# Side-chain replacements in a minibinder against a Prevotellaceae NO VEIN domain protein

Target, a Protein NO VEIN C-terminal domain-containing protein from Prevotellaceae (possibly a single domain of it): MAISHIIHIFAVLKTKFTMKEPKYLSILHNSSSKNAMWACKMIPVLIHWATVSKSPHTYSELSKEVGHHTDQIGRVLGLIDDVFKALKKACPEFKDMPTLNCLVINKTTKLPSNGFDYVSHDYSSLTDEQKNDQMKRLNSEAYYYDRWQDVLDELKLTPYNGSDNKVYENTIRKGTYSKHGSEGIKHKALKEYIYDHPECIGIKNVKHKEMEHILLSGDRLDVYFILKDDTQIAVEVKSSISDNADILRGVYQCVKYNAILNAEQSVKGMHCPIKALLVLEGKMPMSIASDAIALHINFKENIKLI

Starting minibinder, 77 residues: MSSMVKIYAKFEKKNPKAGPFLAFVFATLATDPHGERLEDHFVDFVEKNLEELAKLLGSPNKEEAFEKFMELFEKSM

Structure prediction before any mutation:
């Protein structure tokens, strides 16, 4: 079914086995850094400005677009440049990736502030005419770079969901990199509980169990079981603070995991039962339950940690 | 129920065996960074061509059917 997908998955896995977590991901995944969190939100916006709007926007517009006003925009933009430098150093296919920081301008001057020196040495020493010429070139490079979607993938970021879009679509992407604080703790606790107590979701006779199992696609399972009869079970968990869009994303993740595990098994010439299970600490919303049933995804709800 | 799930349910009634393939494509578009802007287009593409796609994906050569499906989808863009 997904033979070309399997070839891509194998290429990604080979790269991961030869590398530790790259610096550009460790910068973005720093859970103790608010600037890392804001960089994760701003990079998709900047890519949207480069690919769709094809126009620069102000610092205030950037702050408003990510839904949180910060007086640290310049520091976040500096961190974004650090990420891009690390990505180009680690990945030759991105060596020509341009800066996006040039797209963020002062309302009055229509130019980047002097903080742009971080990206382009001596920018603040240029005349206004020289700055305009430089921005024209850098903006054009950003607008016509054709690998921005590959950059989002490598950074594990979801594409921009515009301010006019429905909350449903925005919440799906938000679930990809959201809420590192208390949600991360609750998600981890539920995942560990299911790992330790598979019987609470009706799973028995386990011969192998694993947290954070990496599929050949590069997708990461919350919990993975192999039963004594060789049944494989992929488990996606959603804590009590998961919203409806995140729960619905979990249903779609289970559809993907089931298909990927079947493809992996087929490549190995094996034919064992495969199941994907969505596990909720809270209640399953009725509308999402209907979607899960239509997609043939099983779920367990109201799982209490003891 | 989402528009993707509604179209999947209509398609599955026409071709139960190809239903899982279509569900995988929907889930990939809904959860993959590459798929975000193609979801509504894909739903419209499937709805508009429901009978033809059900017939195509019912063919015994799944790889050829998948390749033709993707060719038709790309052309619709």
């Amino acid at each position: 079914m997904a033979i070309s997908h399997i070839i891509h998955i194998f290429a990604v896995l080979k790269t991961k086995f030869t590398m530790k977590e790259p610096k550009y991901l460790s910068i973005l995944h720093n859970s103790s850094s608010k600037n890392a969190m804001w960089a994760c939100k701003m990079i998709p916006v900047l890519i949207h400005w480069a690919t769709v709007s094809k126009s620069p926007h102000t610092y205030s517009e950037l702050s408003k677009e990510v839904g949180h006003h910060t007086d640290q925009i310049g520091r976040v933009l500096g961190l974004i440049d650090d990420v891009f430098k690390a990505l180009k150093k680690a990945c030759p296919e991105f060596k020509d990736m341009p800066t996006l920081n040039c797209l963020v301008i002062n309302k009055t001057t229509k130019l980047p502030s002097n903080g742009f020196d971080y990206v382009s040495h001596d920018y603040s020493s240029l005349t206004d005419e020289q700055k305009n010429d430089q921005m024209k070139r850098l903006n054009s490079e950003a607008y016509y770079y054709d690998r921005w979607q590959d950059v989002l993938d490598e950074l594990k970021l979801t594409p921009y969901n515009g301010s006019d879009n429905k909350v449903y679509e925005n919440t799906i992407r938000k679930g990809t990199y959201s809420k590192h604080g208390s949600e991360g703790i609750k998600h981890k606790a539920l995942k560990e509980y299911i790992y330790d107590h598979p019987e609470c979701i009706g799973i028995k006779n386990v011969k192998h169990k694993e947290m954070e199992h990496i599929l050949l696609s590069g997708d990461r399972l919350d919990v993975y079981f192999i039963l004594k009869d060789d049944t494989q079970i992929a488990v996606e968990v959603k804590s009590s603070i998961s919203d409806n869009a995140d729960i619905l994303r979990g249903v779609y993740q289970c559809v993907k995991y089931n298909a990927i595990l079947n493809a992996e098994q087929s490549v190995k010439g094996m034919h064992c039962p495969i199941k994907a299970l969505l596990v909720l600490e809270g209640k399953m919303p009725m509308s999402i339950a209907s979607d899960a049933i239509a997609l043939h995804i099983n779920f367990k709800e109201n799982i209490k940690l003891i | 129920m989402s528009s993707m799930v509604k179209i999947y349910a209509k398609f599955e009634k026409k071709n139960p065996k190809a239903g899982p393939f279509l569900a995988f494509v929907f889930a990939t578009l809904a959860t993959d960074p590459h798929g975000e802007r193609l979801e509504d287009h894909f739903v419209d593409f499937v709805e508009k061509n429901l009978e033809e796609l059900a017939k195509l994906l019912g063919s015994p050569n799944k790889e050829e059917a998948f390749e033709k499906f993707m060719e038709l989808f790309e052309k619709s863009m």

The site was mostly helical. In the starting complex, the first of the binder's four helices met target D291, L295 and H296, while the second lay along the target helix bearing R249, Y252, V255, K256, A259 and I260.

All structures and binding effects described here were computed, not measured. Each mutant was built on the best design so far, called the parent, and compared with it.

## L38Y

Binder L38, in helix 3, had no consistent contact with the target. Its replacement by tyrosine was predicted to be neutral, and the parent was kept. Y38 packed against target F17 in a shifted pose, and binder E63 reached target H5, but these contacts brought no net advantage.

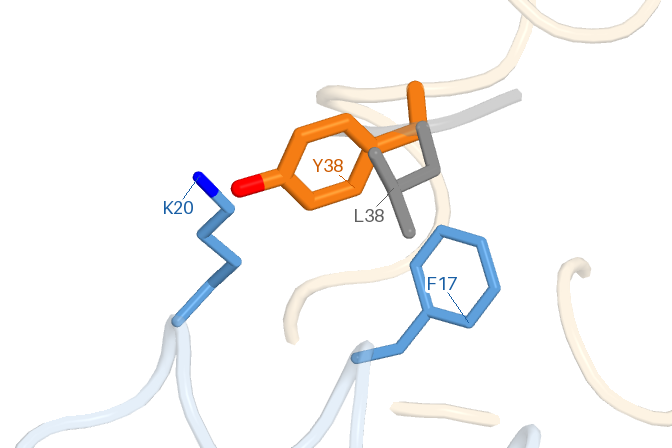
L38Y near target F17 and K20, with the old binder overlaid on the new pose; in close-ups the old side chain is gray, the new one orange and target residues blue. Only one of the repeated predictions is pictured each time, with dashes for its possible hydrogen bonds; the discussion ignores those that don't recur across predictions.

## E12D/R37Y

Binder E12, in helix 1, hydrogen-bonded to target H296, whereas R37, in helix 3, had no stable partner. Predicted binding was greatly reduced, and the mutant was discarded. It could not be placed reliably on the target. Aspartate is one methylene shorter than glutamate and may have fallen short of H296, although R37Y could also have contributed.

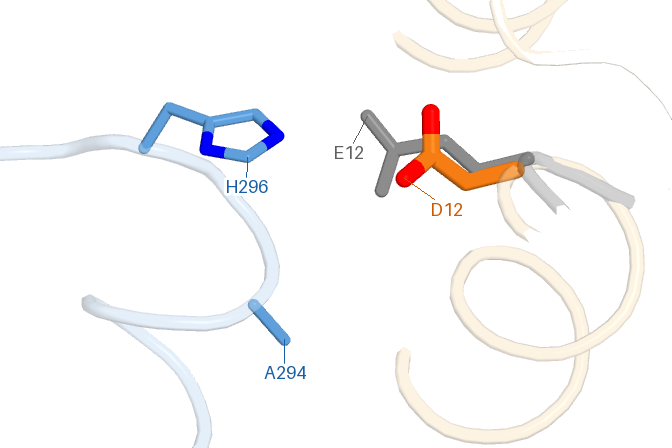
E12D near target A294 and H296, with the mutant overlaid on the parent's pose.

## M4Q/Y8H

Both replacements fell in helix 1, where binder Y8 rested against target L295 and M4 made no lasting contact. The mutant was far inferior by the score and was dropped. Its position on the target was uncertain. A smaller, more polar histidine would plausibly cover the leucine less well, but its effect was not separated from that of M4Q.

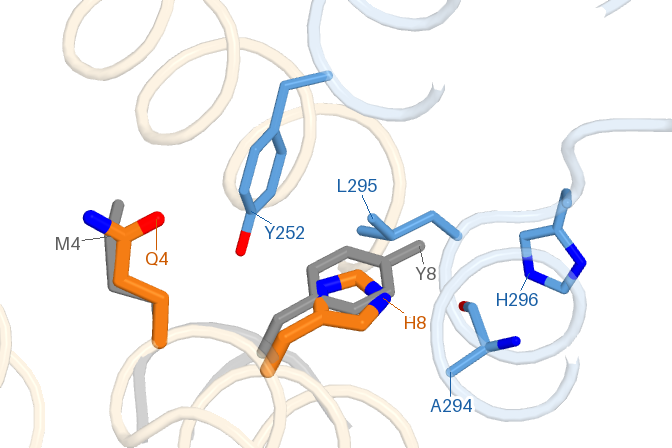
M4Q/Y8H near target Y252, A294, L295 and H296, overlaid on the parent's pose.

## F24L/A27S

In helix 2, binder F24 lay against target K256, A259 and I260, and A27 against target Y252 and V255. The predicted effect was strongly negative, so the parent stood. No dependable pose emerged. Leucine offers less surface than phenylalanine, and serine brings a hydroxyl to a nonpolar contact, so either could have weakened the packing.

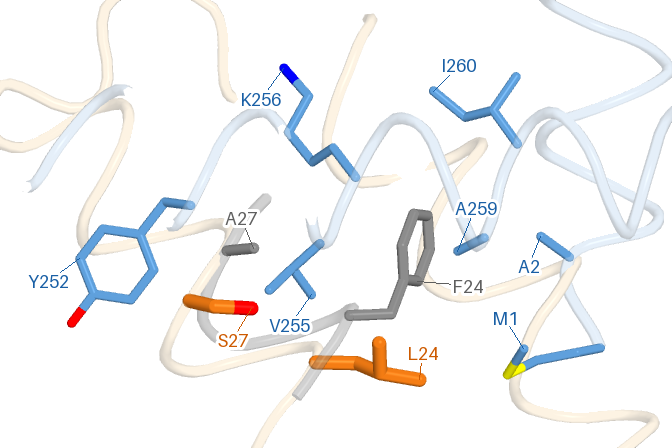
F24L/A27S near target Y252, V255, K256, A259 and I260, overlaid on the parent's pose.

## Y8F/R37L

This mutant removed the hydroxyl from binder Y8, the partner of target L295, and put leucine in place of R37, which lacked a regular contact. Predicted affinity decreased sharply, and neither replacement was retained. The binding mode was unresolved. Phenylalanine should still pack on a leucine, so the known contacts did not explain the result; the hydroxyl, the arginine or both may have mattered.

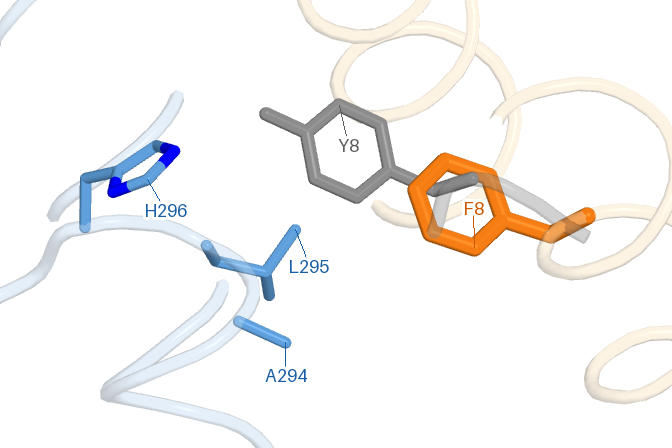
Y8F near target A294, L295 and H296, overlaid on the parent's pose.

## V5T

Binder V5, in helix 1, packed against target D291 and L295. With threonine there, predicted binding was improved, and the mutant became the parent.

T5 kept that packing and added hydrogen bonds to target Y252 and D291, including a backbone-mediated bond with Y252. The pose shifted, letting binder M1 touch target S290 and binder S2 hydrogen-bond to D291. Threonine has nearly the shape of valine but exchanges a methyl for a hydroxyl, which probably suited a spot bordered by both polar groups and a leucine.

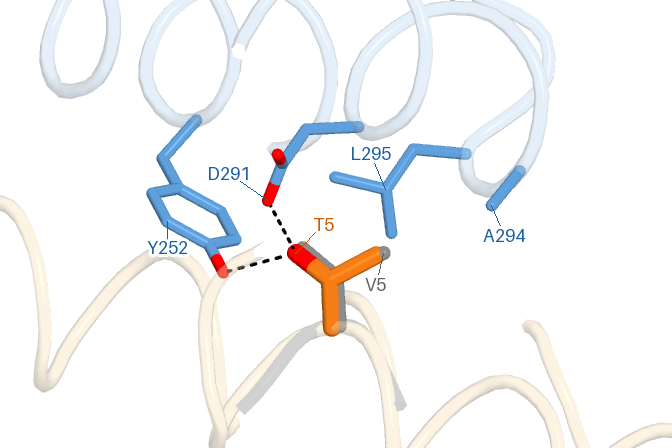
V5T near target Y252, D291, A294 and L295, with the old binder overlaid on the new pose.

## T28I/L38Y

In the parent's new pose, binder T28 in helix 2 touched target L13 and K16, and L38 in helix 3 touched target H5, I6 and I9. The double replacement was predicted to be beneficial and was carried forward.

The pose moved again. I28 packed on target F10, while Y38 lay against target F17 and K20 and hydrogen-bonded to the K20 backbone. Binder F21 left F17 for target M1 and I9, and binder F24 exchanged target K16 for I6. Isoleucine plausibly suited the hydrophobic face of the target's N-terminal helix better than threonine. However, L38Y had been tested alone only on a different parent, so the credit could not be divided.

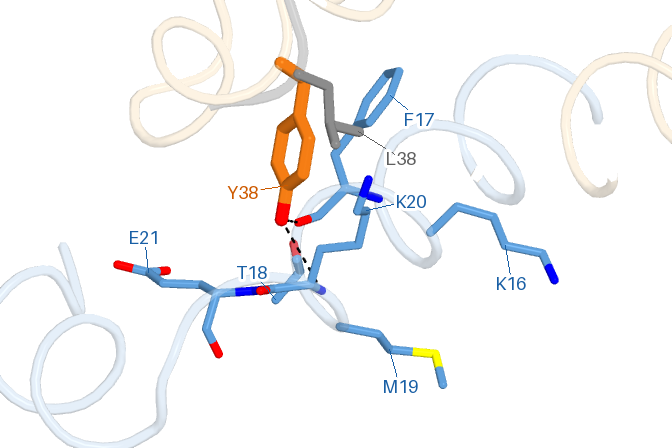
L38Y near target K16, F17, K20 and E21, with the old binder overlaid on the new pose.

## F73E

Binder F73, in helix 4, packed against target F17. Glutamate at this position was predicted to be highly deleterious and was rejected. The complex could not be modelled with confidence. This single replacement suggested that the ring was needed, whether to cover F17 or to support the binder's own fold, and that a carboxylate could not substitute.

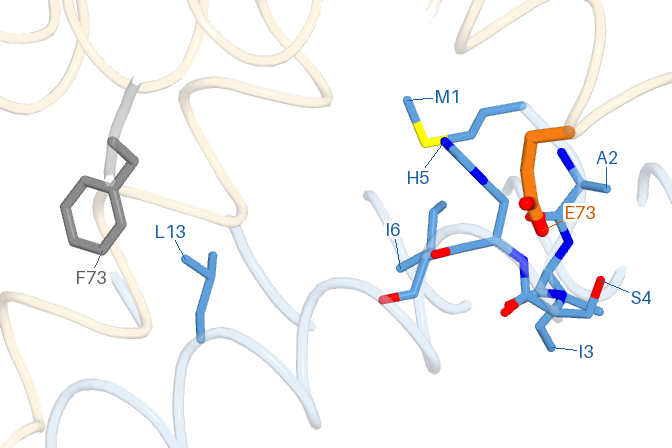
F73E overlaid on the parent's pose, with target M1 through I6 and L13 drawn.

## E12D/F73G

Binder E12 both packed on and hydrogen-bonded to target H296, and F73 still lay against target F17. Predicted affinity fell steeply, leaving the parent in place. No reliable pose was found. Glycine removes the ring and tends to destabilize helices, which fitted a need for hydrophobic bulk at position 73. E12D again came with another replacement, so its own cost remained unknown.

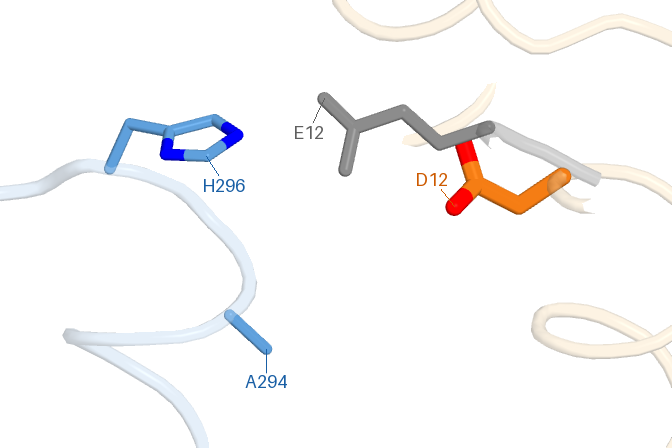
E12D near target A294 and H296, overlaid on the parent's pose.

## M77A

Binder M77, the C-terminal residue, touched target K20. Predicted binding was essentially unchanged by alanine, and methionine was kept. In a shifted pose, A77 touched target K16, and binder F26 lost contact with target Y252. The long terminal side chain appeared dispensable.

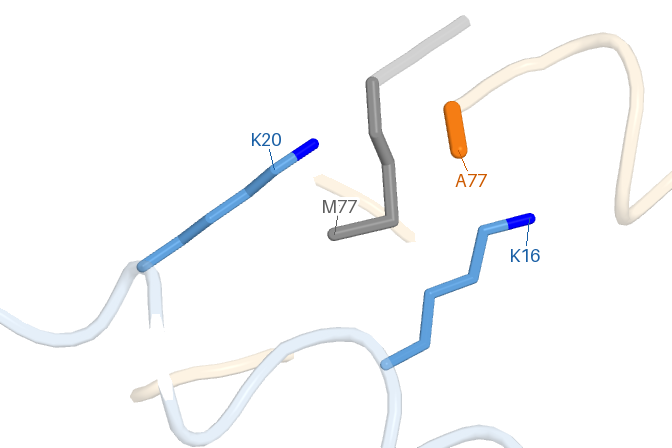
M77A with target K16 and K20.

## T5V

This replacement restored valine where binder T5 hydrogen-bonded to target Y252 and D291 and packed against D291 and L295. The predicted effect was large and negative, so threonine stayed.

V5 preserved the packing but not the hydrogen bonds. As the pose shifted, binder M1 lost target S290 and D291, and binder S2 lost a hydrogen bond to D291. Together with the forward replacement, this suggested that the hydroxyl helped to seat the binder's entire N-terminus.

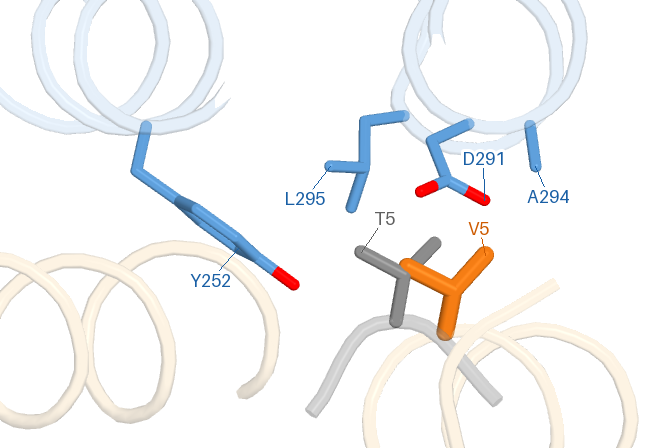
T5V with target Y252, D291, A294 and L295.

## T31W/R37K

Binder T31, in helix 2, packed against target Y252, Q253 and K256 and hydrogen-bonded to K256; R37 only grazed target E21. By the score, the mutant was markedly inferior, and it was set aside. It had no trustworthy pose. Tryptophan may have been too large for the space threonine occupied. Still, every mutant that altered R37 had fared badly, so even the charge-preserving R37K could not be cleared.

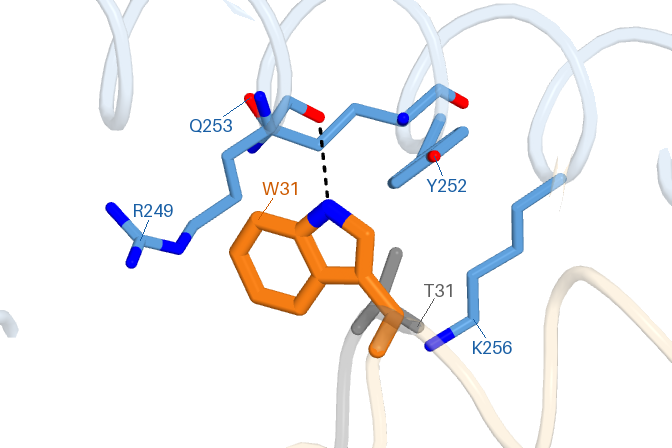
T31W with target R249, Y252, Q253 and K256.

## I28V/Y38F

Binder I28 packed on target F10, while Y38 contacted target F17 and K20 and hydrogen-bonded to the K20 backbone. Trimming both side chains was predicted to be neutral, and the parent was retained. V28 still reached F10, but F38 only brushed F17 and lacked the hydrogen bond. That bond therefore seemed to contribute little, and a smaller branched hydrophobe appeared adequate at position 28.

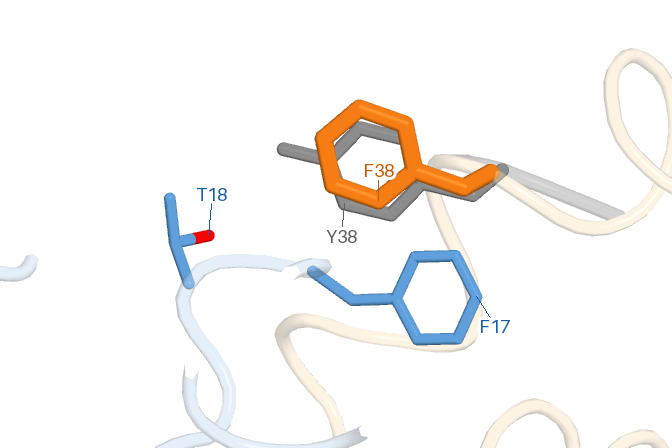
Y38F near target F17 and T18, with the old binder overlaid on the new pose.

## G35L/S59G

Binder G35 and S59 both sat in loops, without persistent target contacts. Predicted affinity increased, and the mutant became the parent.

L35 packed against target F17, while G59 made no stable contact. Binder F21 gained target H5, and F24 gained target M1 and I9, although binder F26, T31 and F66 lost packing on target Y252, K256 and H8, respectively. Added hydrophobic cover for F17 was a likely reason for the gain, but glycine could also have eased the other loop's conformation.

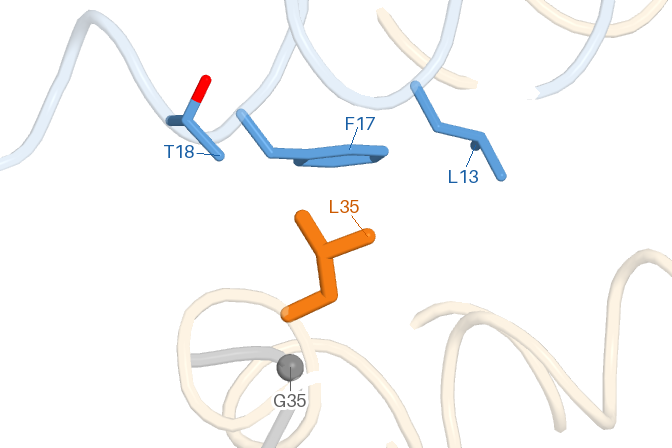
G35L with target L13, F17 and T18.

## H34E/K48E

Binder H34, in the loop after helix 2, touched target T18 and H29, whereas K48 in helix 3 had no regular partner. Predicted binding was reduced, and the mutant was not kept.

E34 retained T18, lost H29 and came close to the like-charged target E21; E48 made no stable contact. Binder D32 gained a salt bridge to target K14, but packing on target H5 and I9 was partly lost. Repulsion from E21 was a plausible cause, although the charge reversal at position 48 was not tested separately.

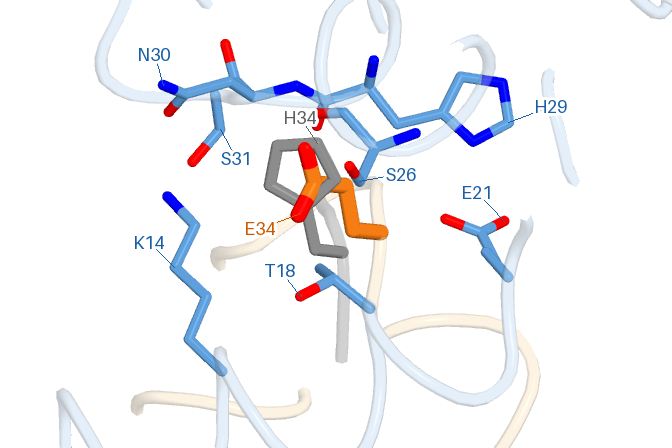
H34E with target K14, T18, E21 and H29.

## I7V

Binder I7, in helix 1, had no sustained contact with the target. The valine mutant was superior by the score and was adopted. V7 made no such contact either. Elsewhere, binder M1 gained target A294 and M70 gained target K16, while F21 lost target H5. The effect was presumably indirect, perhaps through the packing of the binder's helices.

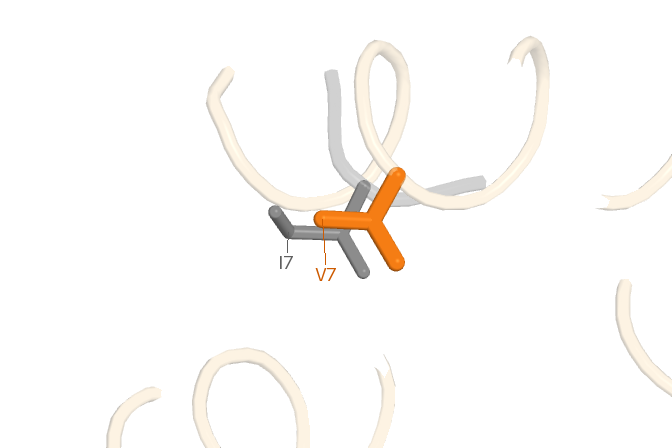
I7V, with no target residue close enough to be drawn.

## The final design and what the target favors

The best design combined V5T, I7V, T28I, G35L, L38Y and S59G. It was far superior to the starting design by the score, and its interface was predicted with confidence.

Final sequence: MSSMTKVYAKFEKKNPKAGPFLAFVFAILATDPHLERYEDHFVDFVEKNLEELAKLLGGPNKEEAFEKFMELFEKSM

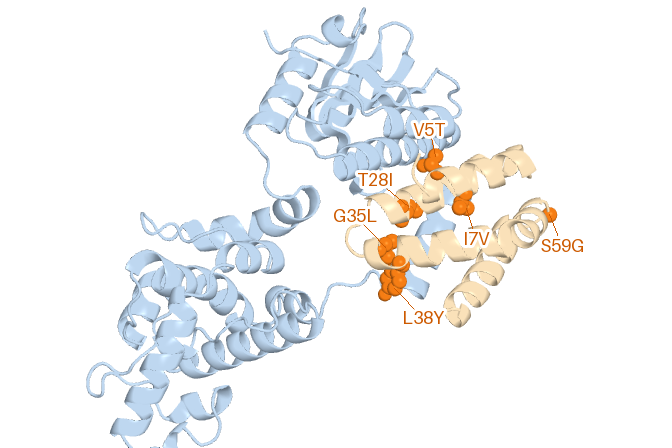
The final complex, with the target in pale blue, the binder in pale orange and side chains that differ from the start as orange spheres.

The predictions favored a small hydroxyl-bearing residue at binder position 5, where threonine could hydrogen-bond to target Y252 and D291 while packing on L295. This was the best-supported preference, having been tested alone in both directions. Nearby, binder S2 bonded to target D291, Y8 covered L295 and E12 reached H296.

They also favored hydrophobic side chains along the target's N-terminal helix. Binder F24 bridged target I6, I9 and F10 to the helix carrying A259 and I260. Isoleucine or valine at position 28 met target F10, and binder F21, V25, F66 and M70 extended the cover over target I9, V12 and L13. Binder L29, L35, Y38, M70 and F73 surrounded target F17. Small residues, A27, A30 and T31, lay against target Y252, while binder E36 and E74 formed salt bridges with target R249 and K16, though neither bridge was tested.

The predictions argued most clearly against valine at binder position 5 and glutamate at 73. Paired replacements also cautioned against glycine at 73, a bulky residue at 31, an acid at 34 near target E21, and changes to Y8, E12, F24, A27 or R37. The long side chain at position 77 and the hydroxyl at 38 appeared optional.